Biochemist: The target is an acetyltransferase from Vibrio, and the binder is a nanobody, numbered sequentially along its chain.

Target: MTNFKHDEDQGRYQVEVAPNQWAHLDYSAQGEVLAITHTFVPDELRGQGCGKVLMETVLKDMEASGKKVKPICSYAVVYLQRQTQWQHLLAN

Starting nanobody: QLQLVESGGGLVQPGGSLRLSCEASGFSVSRADSGWYRQAPGKQRELVAFINRLGLLIYADSVKGRFTISRDNAKNTVYLQMNSLRPEDTAIYYCATSGSESYDEPSGYRYWGKGTPVTVSS

Here is the predicted structure of the unmutated complex.
Amino acid sequence: MTNFKHDEDQGRYQVEVAPNQWAHLDYSAQGEVLAITHTFVPDELRGQGCGKVLMETVLKDMEASGKKVKPICSYAVVYLQRQTQWQHLLAN
Amino acid sequence: QLQLVESGGGLVQPGGSLRLSCEASGFSVSRADSGWYRQAPGKQRELVAFINRLGLLIYADSVKGRFTISRDNAKNTVYLQMNSLRPEDTAIYYCATSGSESYDEPSGYRYWGKGTPVTVSS
């Protein structure tokens, strides 16, 4: 199980993508649509697939919460274009 | 020097307008994601407006219809046009941009401005 924290007031997920290494994702809530505006993985973890751990963890939680997703930050746009298993969450 | 410099803040009466500028030096905003954020005293920083490298836009609900984000690549500047200002828009406004984007990795914001204060009061 991947550890994560969800701060709804700030619109932020924090995901432990490696032991004591945290990535985060920011979103803007637009009704029932969560617009992903920012994604971050620590530089020392680049090239290790941690962006996928971040996105998979967050999208699973958003799906479980009945939300739709709008990818806005450039990484999220490309991720959701490539990952067809999540395209049912797209708002439009 | 790699930096973002905000300008255009100040004191304005309710209903007034301001245009904030965020000029980058030492790097280009043309292929970057950019956002305007604000922080009022005692509150956490919040996203106001965002423009991705392809021109897709997002606004906070509290500013929709009143604020417009835009980017001028020739001037290497991101703007926030603020109309119909209200006392609750009072905050320090910050500009942030990503560095080089990698489609395989989240890059985050690499550059933040020092902030430009905006006060809306009679």

Where does it sit?

Structural biologist: CDR3 lies along the target strand from Thr37 to Val41, while CDR1 and CDR2 meet the target around Ile72 to Ser74. All structures and effects on binding here are computed, not measured.

Biochemist: Call the best design so far the template. What does editing the nanobody with D104N+Y109F do?

Structural biologist: In CDR3, Asp104 forms a salt bridge with target Arg82, and Tyr109 rests on target His38. The variant scores below the template and cannot be placed reliably. Losing the charge or the hydroxyl could be responsible.

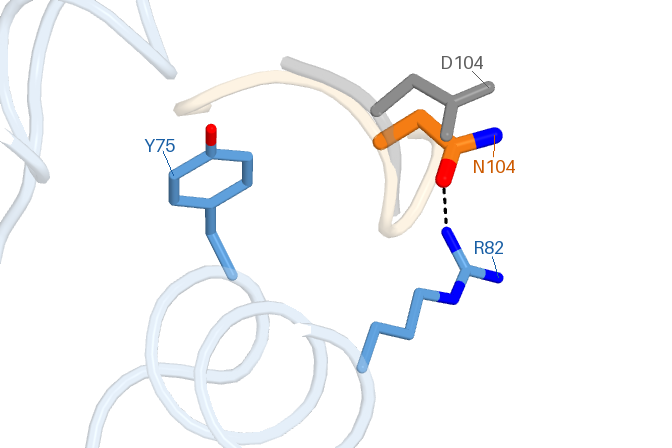
D104N near target Tyr75 and Arg82, with the old side chain gray, the new one orange and target residues blue. Only one of the repeated predictions is pictured each time, with dashes for its possible hydrogen bonds; the text counts only contacts that most of the models share.

Biochemist: And N52Y+Y103W?

Structural biologist: CDR2's Asn52 hydrogen-bonds to the backbone of target Ile72, and CDR3's Tyr103 touches target Val78. This scores below the template, with no dependable pose. The larger side chains may not fit.

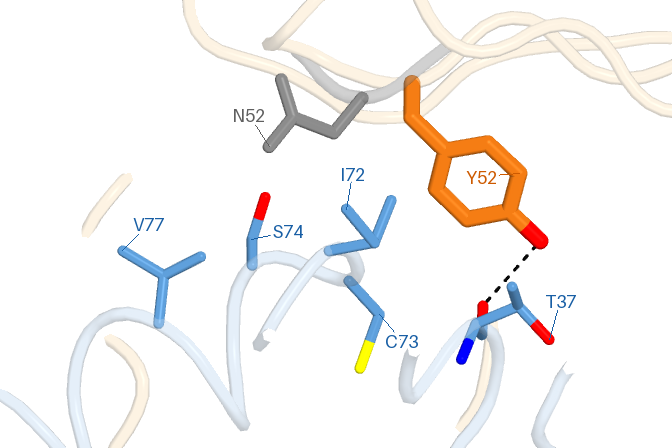
N52Y beside target Ile72, Cys73 and Ser74.

Biochemist: What about Y59K+P106N?

Structural biologist: CDR2's Tyr59 bonds through its backbone to target Gln30. CDR3's Pro106 nestles among target Thr39, Phe40, Val41, Gly51 and Tyr75. The pair scores below the template, its placement uncertain. Polar asparagine plausibly suits that pocket poorly.

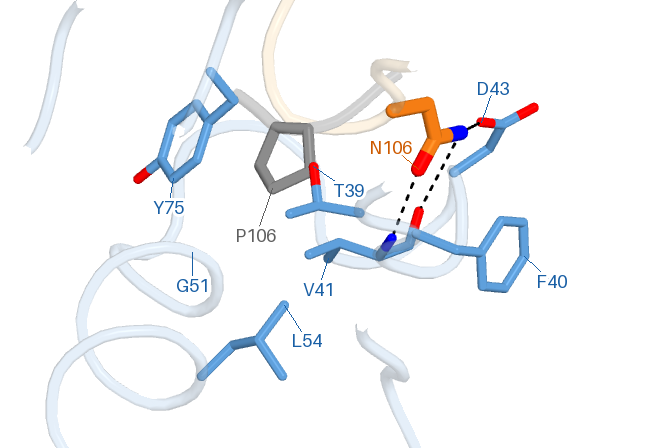
P106N among target Phe40, Val41 and Tyr75.

Biochemist: R53A+S102F?

Structural biologist: Arg53 in CDR2 leans on target Ser74, while Ser102 in CDR3 grazes target Tyr75. The variant scores below the template. Without a trustworthy pose, lost packing and added bulk are both only possibilities.

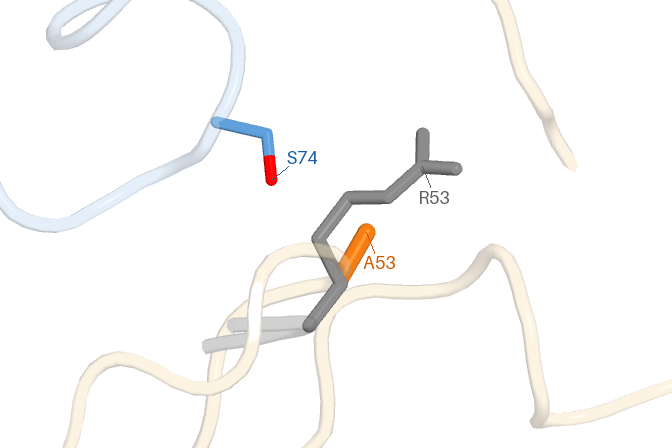
R53A beside target Ser74.

Biochemist: How does D33Y+Y109M fare?

Structural biologist: CDR1's Asp33 hydrogen-bonds to both backbone and side chain of target Ser74, and binder Tyr109 meets target His38. It scores below the template and finds no convincing position. Tyrosine probably cannot reproduce the short carboxylate's bonds.

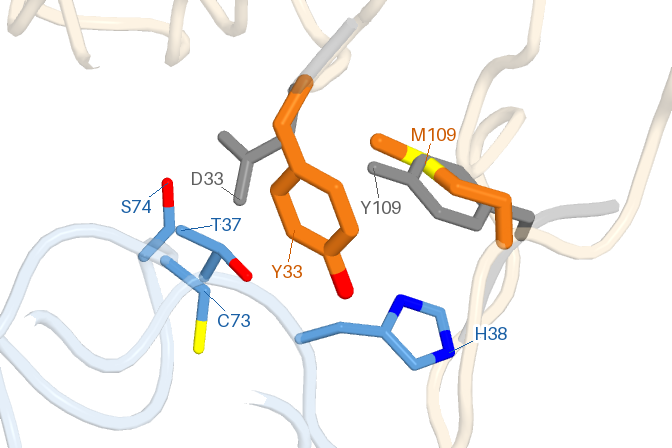
D33Y+Y109M laid onto the template's pose, near target His38 and Ser74.

Biochemist: And F50L+P106L?

Structural biologist: CDR2's Phe50 covers target Thr37, Ile72 and Cys73, and binder Pro106 fills its pocket. This scores below the template, with the pose unresolved. Leucine is hydrophobic too, so shape may matter at either position.

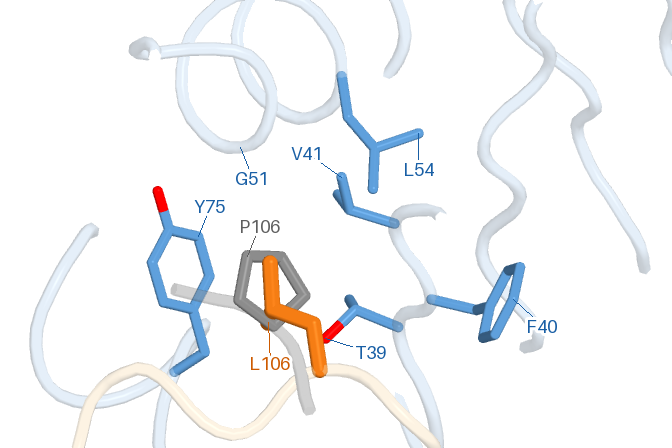
P106L among target Phe40, Val41 and Tyr75.

Biochemist: D104L+P106W?

Structural biologist: These replace the partner of target Arg82 and the proline beside target Val41. The variant scores below the template and has no reliable placement. Leucine cannot form the salt bridge, and tryptophan may overfill the pocket.

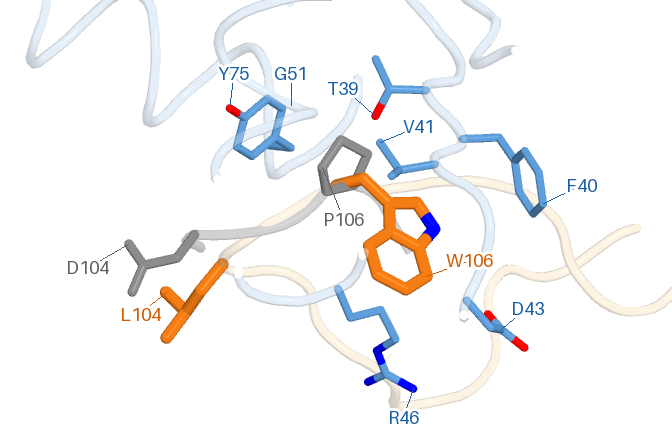
D104L+P106W with target Phe40, Val41 and Tyr75.

Biochemist: What about S98I+E101R?

Structural biologist: In CDR3, Ser98 has no lasting contact and Glu101 touches target Ser74. The variant scores above the template and replaces it. Ile98 packs against target His38. Arg101 bonds to the backbone of target Val41 and pairs with target Asp43, though it lies against the like-charged target Arg46.

Binder Ser107 and Gly108 gain backbone bonds to target Thr39 and His38, respectively. Framework Leu47 shifts from target Thr37 to Ser28, while binder Gln44 and Phe50 lose some packing. A closer fit of CDR3 along the strand may explain the gain, but neither edit is isolated.

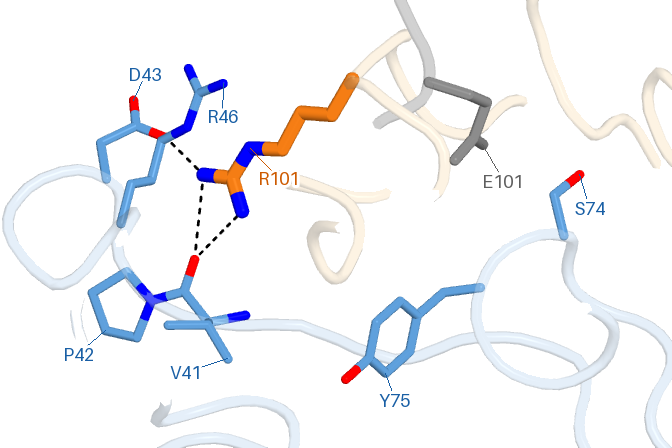
E101R with target Val41, Asp43, Arg46 and Ser74.

Biochemist: And Y103A+E105R?

Structural biologist: Binder Tyr103 now contacts target Ser74 and Val78, and Glu105 bonds to the backbone of target Gly47. This scores below the template. Ala103 only skims the target helix, Arg105 approaches target Arg46, and binder Pro106 loses some packing. Repulsion between the arginines is a plausible cause.

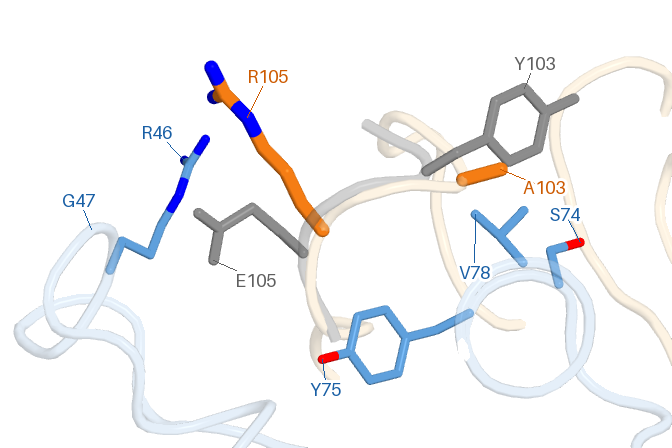
Y103A+E105R near target Arg46, Gly47, Ser74 and Val78.

Biochemist: S107M+R110L?

Structural biologist: In CDR3, Ser107 pairs backbone to backbone with target Thr39. Arg110 bridges to target Asp26, bonds to Thr37 and lies against His38. The variant scores far below the template, without a credible pose. Losing arginine's polar contacts seems costly, though methionine could also disturb the strand pairing.

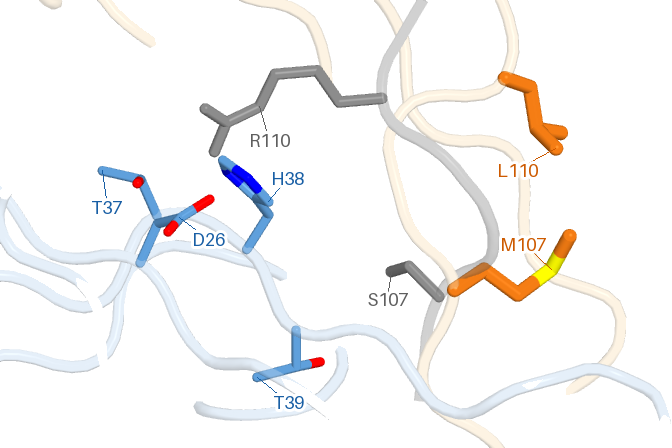
S107M+R110L with target Asp26, Thr37, His38 and Thr39.

Biochemist: How about I98H+R101E?

Structural biologist: Binder Ile98 meets target His38, and Arg101 engages target Val41, Asp43 and Arg46. This scores about level with the template, which stays. His98 keeps the packing and bonds to the backbone of target Thr37, while Glu101 makes no stable contact. Gains and losses may cancel, or Arg101 may contribute little.

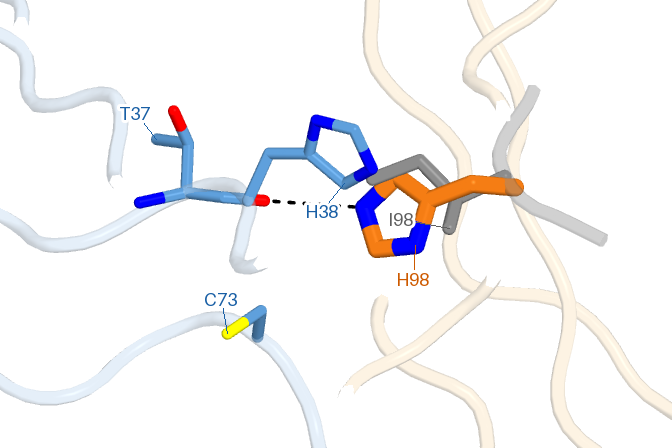
I98H beside target Thr37, His38 and Cys73.

Biochemist: And I58D+Y109R?

Structural biologist: CDR2's Ile58 touches target Gln30 and Ile72, and binder Tyr109 now rests on target Phe40. Scoring above the template, this variant takes its place. Asp58 still touches target Ile72, hydrogen-bonds to Gln30 and forms a salt bridge with Lys70, while Arg109 stays on target Phe40. Binder Leu54 and Phe50 gain packing, and Tyr59 loses its backbone bond. Complementing the lysine's charge is a likely benefit, although the edits cannot be separated.

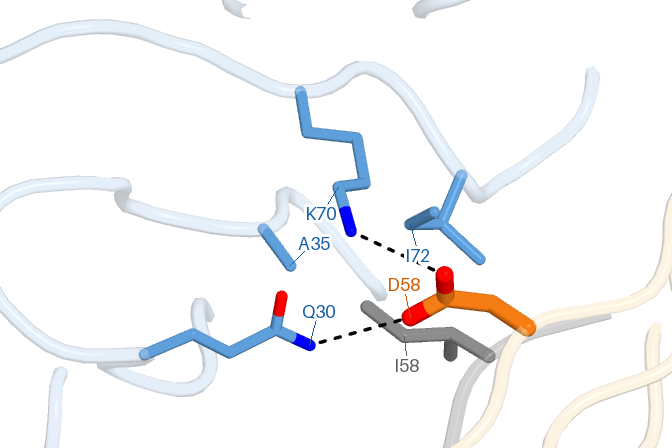
I58D with target Gln30, Lys70 and Ile72.

Biochemist: D33Y+I98Q?

Structural biologist: Binder Asp33 holds target Ser74, and Ile98 contacts target His38. The pair scores far below the template and cannot be positioned with confidence. Suspicion again falls on losing aspartate's hydrogen bonds, though glutamine may contribute.

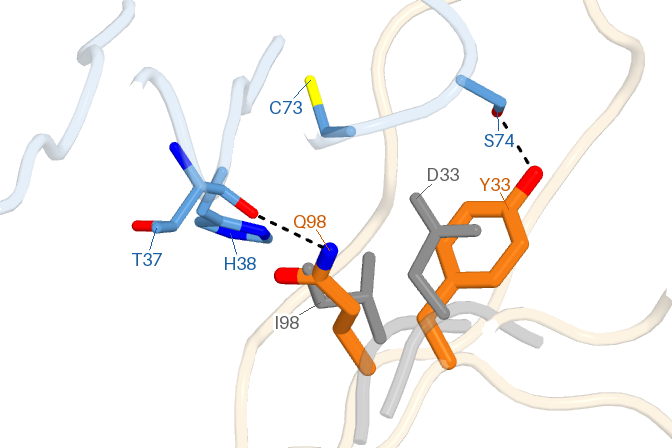
D33Y+I98Q near target His38 and Ser74.

Biochemist: What does G99Y+R101E do?

Structural biologist: CDR3's Gly99 has no consistent partner, while Arg101 reaches target Val41, Asp43 and Arg46. The score is essentially unchanged, so the template stays. Neither new residue steadily engages the target, but binder Pro106 gains a backbone bond to target Arg46. Arg101 looks dispensable, perhaps because nearby positive charge offsets its salt bridge.

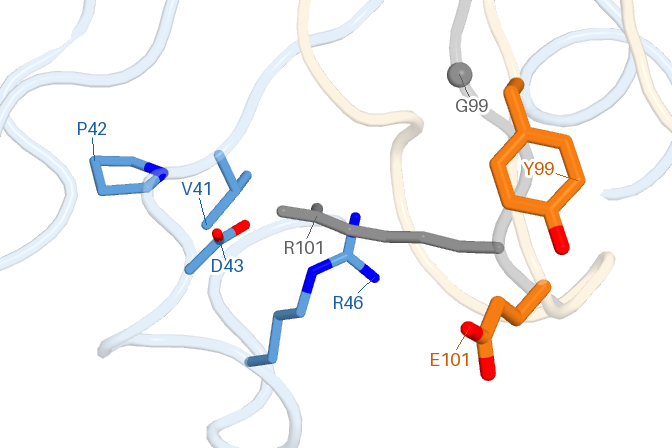
G99Y+R101E with target Val41, Asp43 and Arg46.

Biochemist: L54Q+E105W?

Structural biologist: CDR2's Leu54 touches target Ser74 and Val77, and binder Glu105 now pairs with target Arg46. This scores roughly even with the template and is not kept. Gln54 retains only target Ser74. Trp105 lies against target Val41, Leu45 and Arg46 and bonds to Asp43, while binder Arg101 loses some contacts. The new packing may just repay those losses.

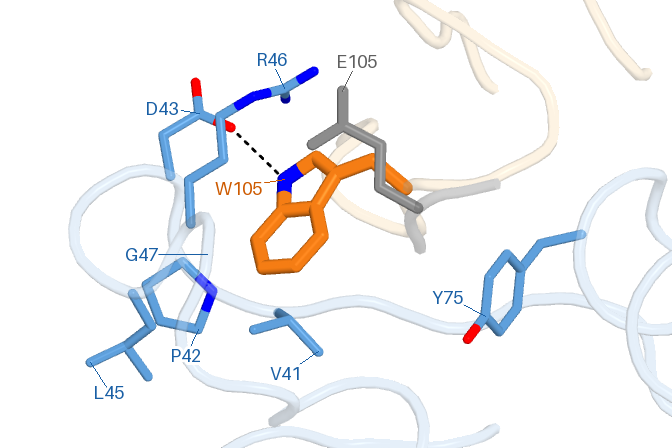
E105W among target Val41, Asp43, Leu45 and Arg46.

Biochemist: And S28T+Y103P?

Structural biologist: CDR1's Ser28 has no steady contact, and binder Tyr103 rests on target Val78. The variant scores above the template and is carried forward. Thr28 also lacks a partner, and Pro103 merely brushes target Ser74, Tyr75 and Val78. The contacts do not explain the gain, though proline might stiffen CDR3 usefully.

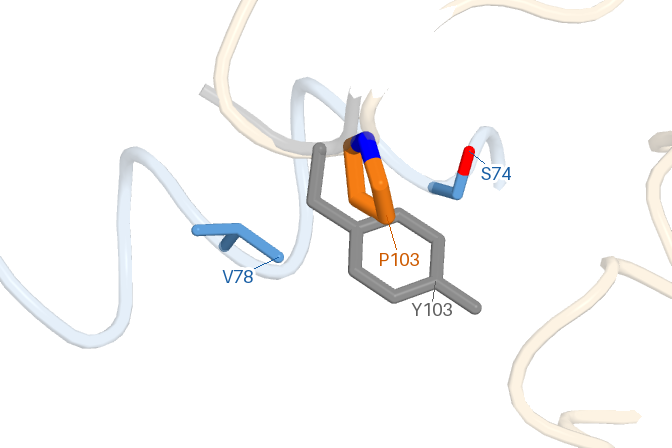
Y103P beside target Ser74 and Val78.

Biochemist: What about D58E+R101H?

Structural biologist: Binder Asp58 engages target Gln30, Lys70 and Ile72, and Arg101 meets target Val41, Asp43 and Arg46. This scores below the template. Glu58 keeps the salt bridge and packing but loses the bond to target Gln30, and His101 has no stable partner. Since replacing Arg101 is tolerated in other variants, the longer acid is a reasonable suspect.

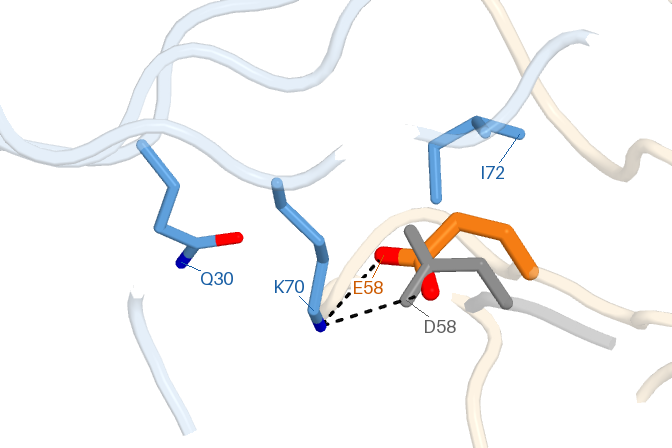
D58E with target Gln30, Lys70 and Ile72.

Biochemist: Which design is best overall?

Structural biologist: The one carrying S28T+I58D+S98I+E101R+Y103P+Y109R. It scores far above the start, and its predicted interface is moderately confident.

Its sequence: QLQLVESGGGLVQPGGSLRLSCEASGFTVSRADSGWYRQAPGKQRELVAFINRLGLLDYADSVKGRFTISRDNAKNTVYLQMNSLRPEDTAIYYCATIGSRSPDEPSGRRYWGKGTPVTVSS

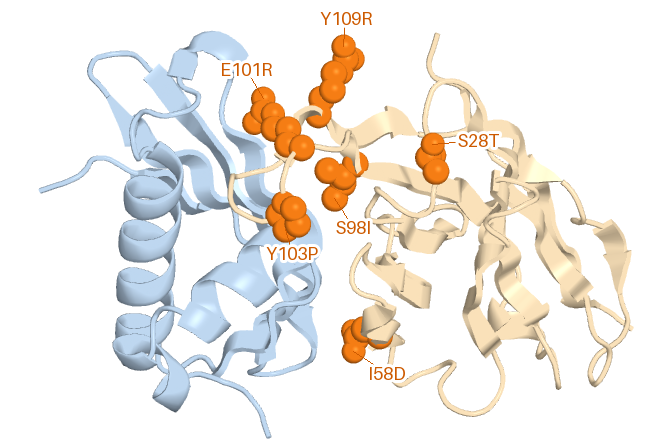
The final complex, with the target pale blue, the binder pale orange and side chains that differ from the start as orange spheres.

Biochemist: So what does this target want from a binder?

Structural biologist: The edits come in pairs, so individual roles are inferred. The predictions favor short polar side chains in CDR1 and CDR2: Asp33 for target Ser74, Asn52 for the backbone of target Ile72, and Asp58 for target Gln30 and Lys70, with aromatic Phe50 packing nearby.

In CDR3, they favor a side chain at 98 that packs against target His38, compact Pro106 in the pocket by target Val41 and Tyr75, and backbone bonds from 107 and 108 to the target strand. Charges should complement: Asp104 for target Arg82, and Arg110 for target Asp26. Proline suits 103, and 101 appears fairly tolerant.

They argue against tyrosine at binder position 33, replacing Pro106, removing those salt bridges, and a positive charge at 105 beside target Arg46.